# Reading a nanobody interface against a gamma-glutamylcyclotransferase family protein

The starting design was a 117-residue nanobody set against a gamma-glutamylcyclotransferase family protein from Spirosomataceae. Every structure and effect described here was a model's prediction, untested at the bench.

Target: MEKLYNLFTYGTLMQGFDNPYARKLRLSANYIGKGYFNGKLFRVEWYPGALYEPDAPTRVHGEIYQLNSLEILNELDEYEDVLEDEAASLYVRKVVPVRCSQELVRDSQEVIIPCWAYLYNQPVTDLPLIENGYFKTTP

Starting binder: EVQLVESGGGLVQTGGSLRLSCTASGSISSFDTMGWYRQVPGTQYELVAGIFNEDYIFYEDSVKGRFTISRDNAKNTLYLQMNSLKPEDTGMYYCAGYRFWIYYNSWGQGTQVTVSS

This is the structural model for those sequences.
């Protein structure tokens, strides 16, 4: 297993969400900041799905965490329905280059941080695009 | 306080090789992340290759298999071996070091890589 401790979340694991897995993430990781990757964000149902597309004109915005241990990834994989059979999985966990505009660099340049991300792995043809790339709670 | 100086850039033909070096004025072990960035003017910076927590090596997809990042802590030097160069690899290459837990970073002034067709 690659020992990468950075996780990017753009959906129901973000700070604005209250579920057991989001709470566990917040207890098991350090929040680093906000970031984005080039790609497309779709509304699936009450949860979103993102595609990583480095040439896309749209962005997927979210939050960057540094995990205290890699063991939480097993629990998050279960939450995201990641299966051994990749074709059957609802999401797949991949490393994406996340852009973070933080005071971690001089002159307001973006830092690029490789992160684990859960990318949507089912058809998106009929799903609404979230053009601004921000997933928010629905009332 | 740690200063980074890049070297090894230049003009090279398609298919050629270059080796970039990034020498630090102090200990590179003070960074938990080091990497090489590149930029064609008018575009976003790209992370070409990086070493995270001394164990994880990241390569951008377009350079995977052609570029090799390494570092020598004793010489306080980060390297980028670039093979099978393409015109798309043309740009200004920067060495950078970071600590995620504190607002500390260091960037070099850059070294130009130009790949002719």
């Amino acid at each position: 297993m690659e020992k990468l401790y950075n996780l990017f979340t753009y959906g129901t694991l973000m700070q604005g969400f209250d579920n057991p897995y989001a709470r566990k993430l917040r207890l098991s990781a350090n929040y680093i900041g906000k970031g984005y990757f080039n790609g497309k964000l779709f509304r699936v149902e009450w949860y979103p799905g993102a595609l990583y597309e480095p040439d896309a004109p749209t962005r997927v915005h979210g939050e960057i965490y540094q995990l205290n241990s890699l063991e939480i990834l097993n629990e998050l994989d279960e939450y995201e329905d990641v299966l051994e059979d990749e074709a059957a999985s609802l999401y797949v966990r991949k490393v994406v280059p996340v852009r973070c505009s933080q005071e971690l660099v001089r002159d307001s340049q973006e830092v690029i941080i490789p992160c684990w991300a859960y990318l949507y792995n089912q058809p998106v043809t009929d799903l609404p695009l979230i053009e601004n790339g921000y997933f928010k709670t629905t009332p | 306080e740690v200063q980074l100086v890049e070297s090894g850039g230049g003009l090279v033909q398609t298919g050629g090789s270059l080796r970039l070096s990034c020498t630090a004025s102090g200990s590179i072990s003070s960074f938990d992340t080091m990497g090489w960035y590149r930029q064609v003017p008018g575009t976003q910076y790209e992370l070409v290759a990086g070493i995270f927590n001394e164990d994880y090596i990241f390569y951008e997809d377009s350079v995977k298999g052609r570029f090799t990042i390494s570092r020598d802590n004793a010489k306080n030097t980060l390297y980028l071996q670039m093979n099978s160069l393409k015109p798309e690899d043309t740009g200004m290459y920067y060495c950078a070091g970071y600590r995620f837990w504190i607002y500390y970073n260091s960037w070099g002034q850059g070294t130009q890589v130009t790949v002719s067709s």

Residues are numbered sequentially along each chain, not by an antibody scheme. The binder sat against the target's strands and neighbouring loops. In CDR2, F52, Y56 and F58 gathered around target P114. In CDR3, Y98 and F100 rested on target V111 and I113, while W101 reached target N30, I32 and Q66. The framework also took part, with Y37 and L47 covering target I112.

## Y56F

Binder Y56 lay against target E2, L4 and P114. Y56F likely made a looser binder than the starting design, which was kept. The mutant could not be placed reliably, so its contacts offered no explanation.

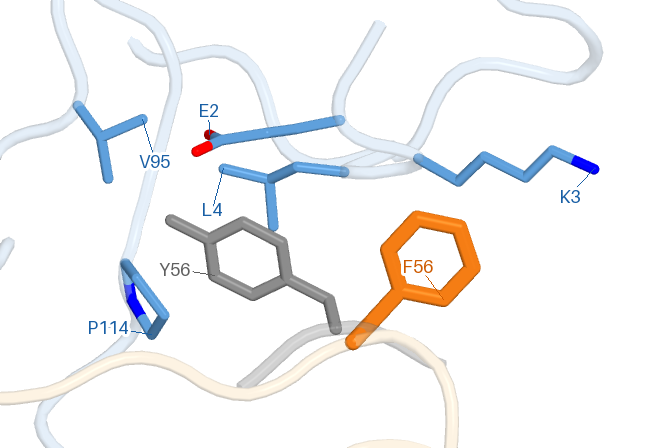
Y56F laid onto the earlier pose near target E2, L4 and P114, with the old side chain gray, the new one orange and target residues blue. Dashes in these pictures mark polar contacts in a single prediction; the description keeps to bonds found in a majority of the models.

## F58Y

Binder F58 touched target V95, P97 and P114. Carrying F58Y, the binder was greatly improved in predicted binding and became the best design so far. Y58 kept V95 and P114, and framework W107 picked up target Q109. The ring probably still suited this nonpolar patch, but no new hydrogen bond explained the hydroxyl's benefit.

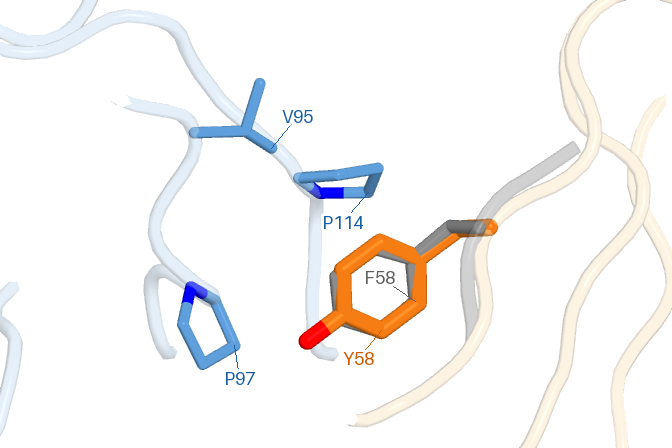
F58Y beside target V95, P97 and P114.

## Y56F in the F58Y background

Binder Y56, still against target E2, L4 and P114, again became phenylalanine. Compared with the best design so far, this mutant showed a large loss of predicted affinity. F56 kept those neighbours and added target K3, but binder Q44 lost its hydrogen bonds to target Y36 and N38. A hydroxyl may suit the charged surroundings of E2 and K3 better than a bare ring.

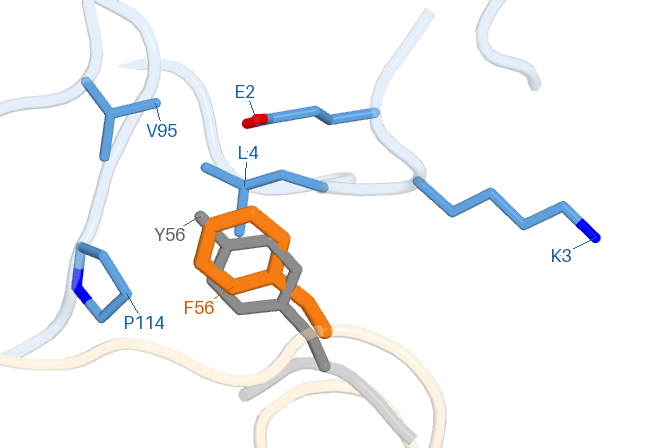
Y56F with target E2, K3, L4, V95 and P114.

## T33F

Binder T33, in CDR1, had no consistent contact with the target. With T33F, the complex was expected to form far more readily, and this became the best design so far, carrying F58Y with it.

F33 reached target I113 and P114, plausibly filling nonpolar space that threonine was too short to occupy. The binder also shifted: its D32 and Q39 gained hydrogen bonds to target Q66 and Q109, while its Q44 let go of target Y36 and N38. Some of the benefit may have come from this reseating.

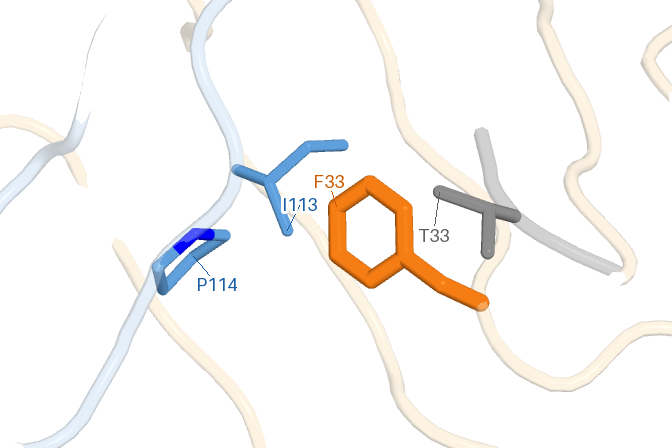
T33F beside target I113 and P114.

## Y58L

Binder Y58 rested on target V95 and P114. For Y58L, the predicted call was far worse than the best design so far. No dependable pose emerged. Leucine is nonpolar but shorter and branched, so the site may need a ring's reach and flat face.

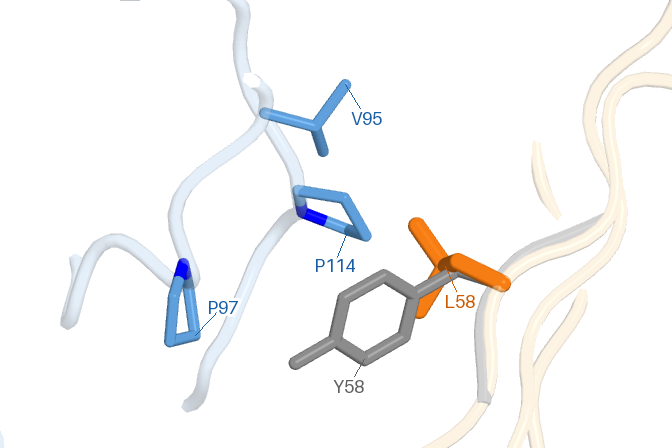
Y58L laid onto the earlier pose near target V95, P97 and P114.

## F33M

Binder F33 covered target I113 and P114. F33M likely made a much looser binder than the best design so far. Methionine held no lasting contact, and new contacts from binder N53 and Y56 did not compensate. Since threonine had also failed to engage, a broad, rigid ring seemed to matter.

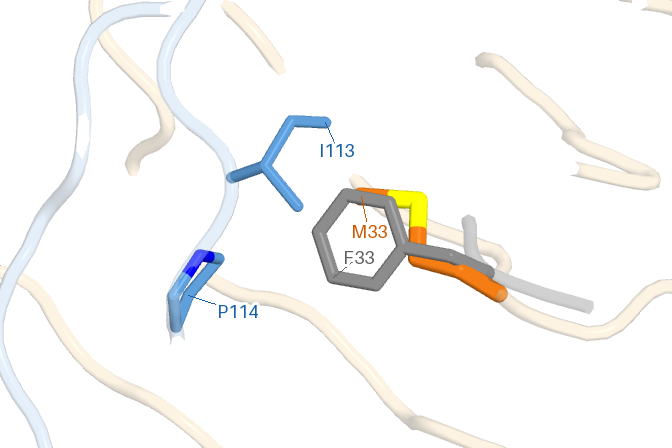
F33M beside target I113 and P114.

## Y58D

This substitution put an acid in place of binder Y58, against target V95 and P114. Carrying Y58D, the binder was severely impaired in predicted binding relative to the best design so far. D58 did not settle on the target, and the pose moved, separating binder F33 from target I113. A short, charged group probably had little to offer a nonpolar surface.

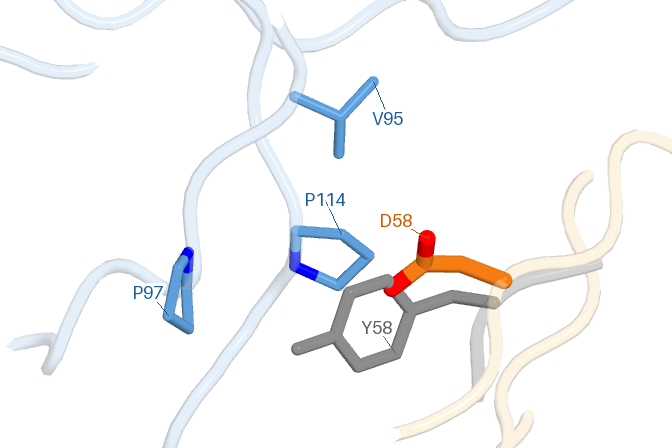
Y58D near target V95, P97 and P114.

## Y103R

Binder Y103, in CDR3, hydrogen-bonded to the backbone of target Y31 and touched target I32 and E103. The Y103R mutant showed essentially no change in predicted affinity, and the best design so far kept its tyrosine. Arginine preserved the backbone bond and the I32 contact. Its long stem and hydrogen-bonding tip apparently did the same job without an aromatic ring.

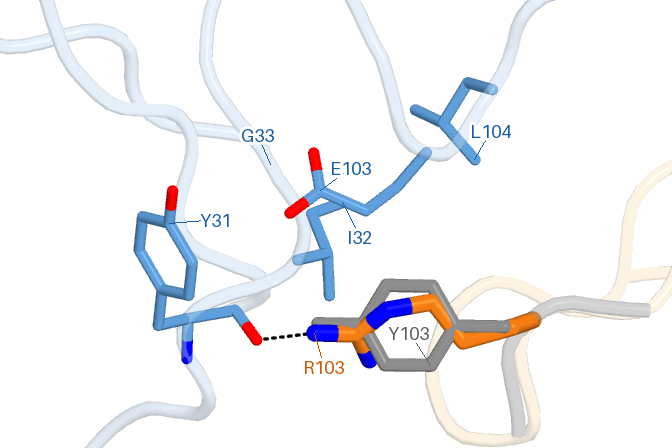
Y103R among target Y31, I32, G33, E103 and L104.

## Y103N

Binder Y103, spanning to target Y31, I32 and E103, next became asparagine. With Y103N, the complex was expected to form far less readily than with the best design so far. N103 only grazed target E103 and L104, and binder E54 lost target K3 and Y5. Asparagine can donate hydrogen bonds, but was probably too short to reach the backbone that tyrosine and arginine both found.

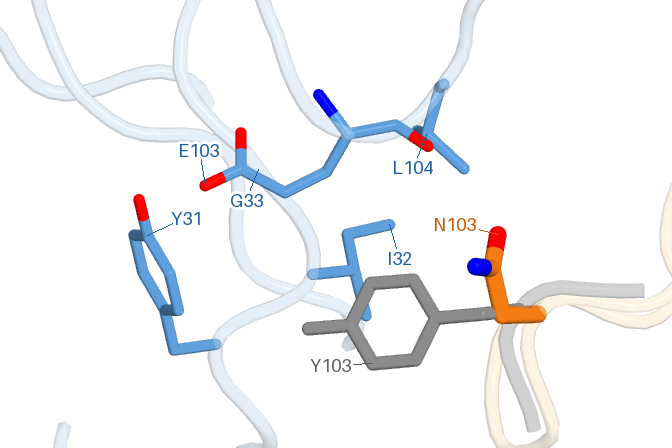
Y103N among target Y31, I32, G33, E103 and L104.

## Y98N

Binder Y98 lay on target L104 and I113 and hydrogen-bonded to the L104 backbone. For Y98N, the computed call was far worse than the best design so far. The mutant's placement was uncertain. A small amide presumably could not supply both the nonpolar cover and the distant hydrogen bond.

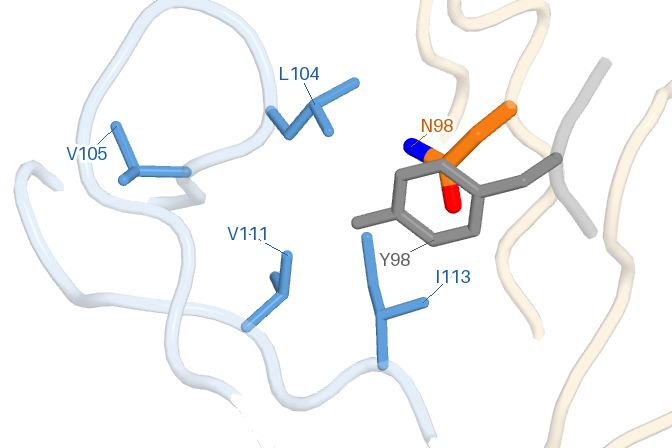
Y98N near target L104, V105, V111 and I113.

## F52L

Binder F52 sat against target L4 and P114. F52L likely made a far looser binder than the best design so far. Leucine touched target I112 instead, and the hydrogen bonds from binder D32 to target Q66 and from binder Q44 to target E110 disappeared. The larger ring may have helped seat the wider interface.

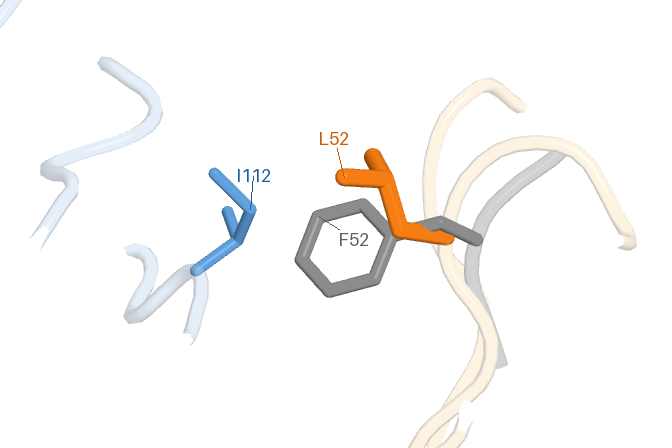
F52L near target I112, with the old binder laid onto the new pose.

## Y98G

This substitution removed the side chain of binder Y98, which had contacted target L104 and I113. Carrying Y98G, the binder was heavily impaired in predicted binding against the best design so far. Glycine made no stable contact, and the binder slid, moving its F33 off target I113 and P114 onto V111. Together with Y98N, this suggested that the tyrosine anchored the pose.

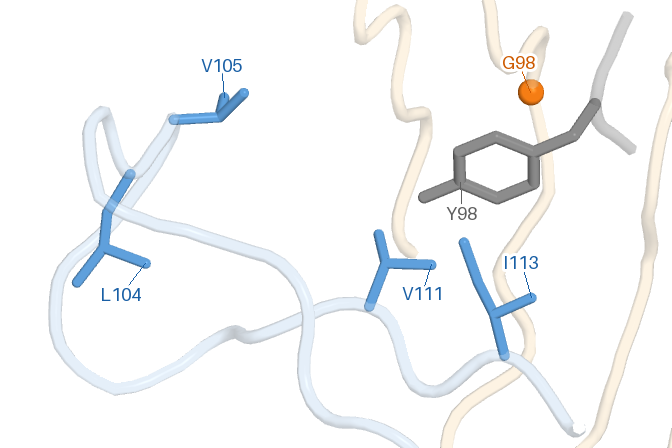
Y98G near target L104, V105, V111 and I113.

## F100Y

Binder F100 nestled among target N6, I32, Q66, L104 and I113. Compared with the best design so far, the F100Y mutant showed a large loss of predicted affinity. Y100 retained only N6 and I113, and binder F33 lost target I113. The same added hydroxyl that had helped at position 58 may have lacked room or a partner in this more crowded site.

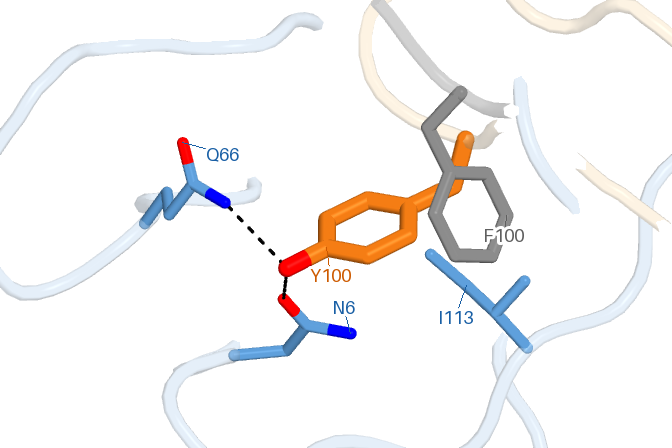
F100Y with target N6, Q66 and I113, the old binder laid onto the new pose.

## F100T

Binder F100, amid target N6, I32, Q66, L104 and I113, then became threonine. With F100T, the complex was expected to form much less readily than with the best design so far. The model found no convincing arrangement. Threonine probably left the site underfilled, so both substitutions pointed to a close fit for phenylalanine.

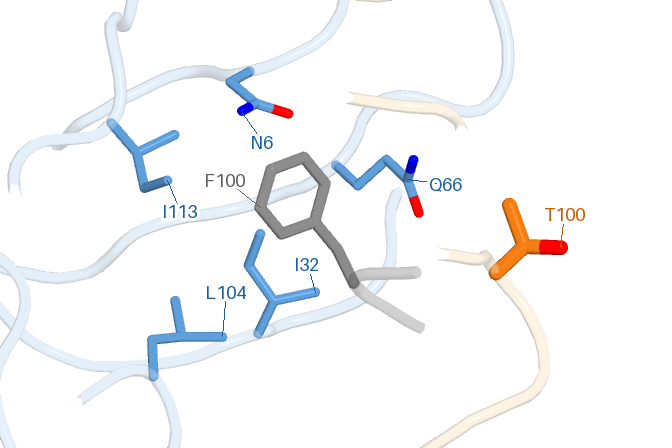
F100T laid onto the earlier pose among target N6, I32, Q66, L104 and I113.

## Y56N

In the best design so far, binder Y56 touched target E2 and L4. For Y56N, the predicted call was worse. The binder adopted a different pose, with N56 touching target V111 and I112 and hydrogen-bonding to the backbones of E110 and I112. New hydrogen bonds thus did not guarantee a gain. Given the Y56F results, the original site seemed to favor a ring and a polar tip together.

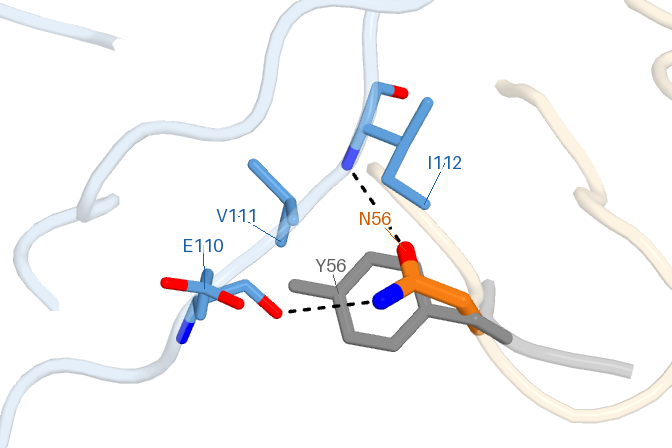
Y56N with target E110, V111 and I112, the old binder laid onto the new pose.

## Y103P

Binder Y103 bonded to the backbone of target Y31 and leaned on target I32 and E103. Y103P likely made a much looser binder than the best design so far. No trustworthy pose was obtained. Proline has neither the reach nor a hydrogen-bond donor, and it may also have distorted CDR3.

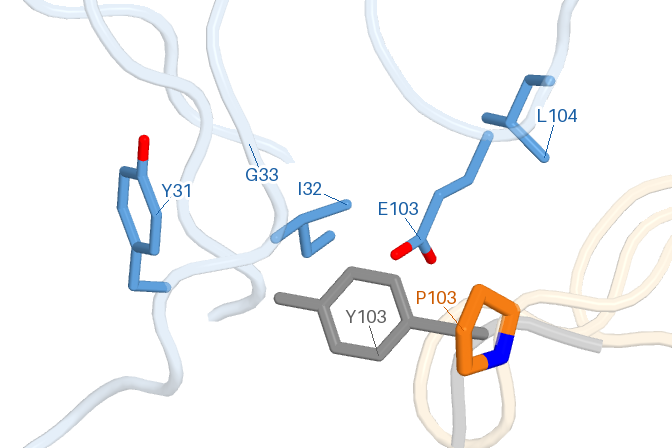
Y103P near target Y31, I32, G33, E103 and L104.

## T33F with F58Y

The best design overall carried just T33F and F58Y. Its predicted binding was far better than the starting design's, and its interface was modelled with confidence.

Final binder: EVQLVESGGGLVQTGGSLRLSCTASGSISSFDFMGWYRQVPGTQYELVAGIFNEDYIYYEDSVKGRFTISRDNAKNTLYLQMNSLKPEDTGMYYCAGYRFWIYYNSWGQGTQVTVSS

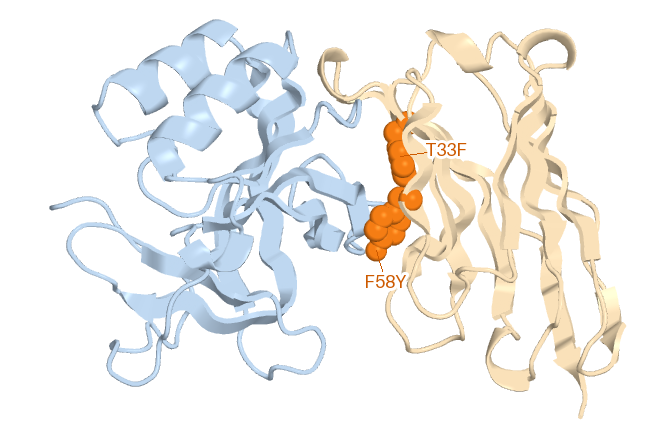
The whole final complex, target pale blue and binder pale orange, with the side chains changed by T33F and F58Y as orange spheres.

## What this target wanted

The predictions favored aromatic cover over the target's nonpolar patch around I113 and P114. On the binder, that meant phenylalanine at 33 and 52, tyrosine at 58 toward target V95, and tyrosine at 56 beside target E2 and L4. In CDR3, they favored Y98, which combined packing with a backbone hydrogen bond to target L104, and F100 between target I32 and I113. Binder position 103 accepted tyrosine or arginine, both long donors that reached the backbone of target Y31. Framework Y37, Y45 and L47 also lined the interface, but were never varied.

The predictions argued against replacing these rings with leucine, methionine, short polar or acidic residues, glycine or proline, wherever those were tried. They also warned against treating phenylalanine and tyrosine as interchangeable: the hydroxyl was favored at binder positions 56 and 58, and best avoided at 100.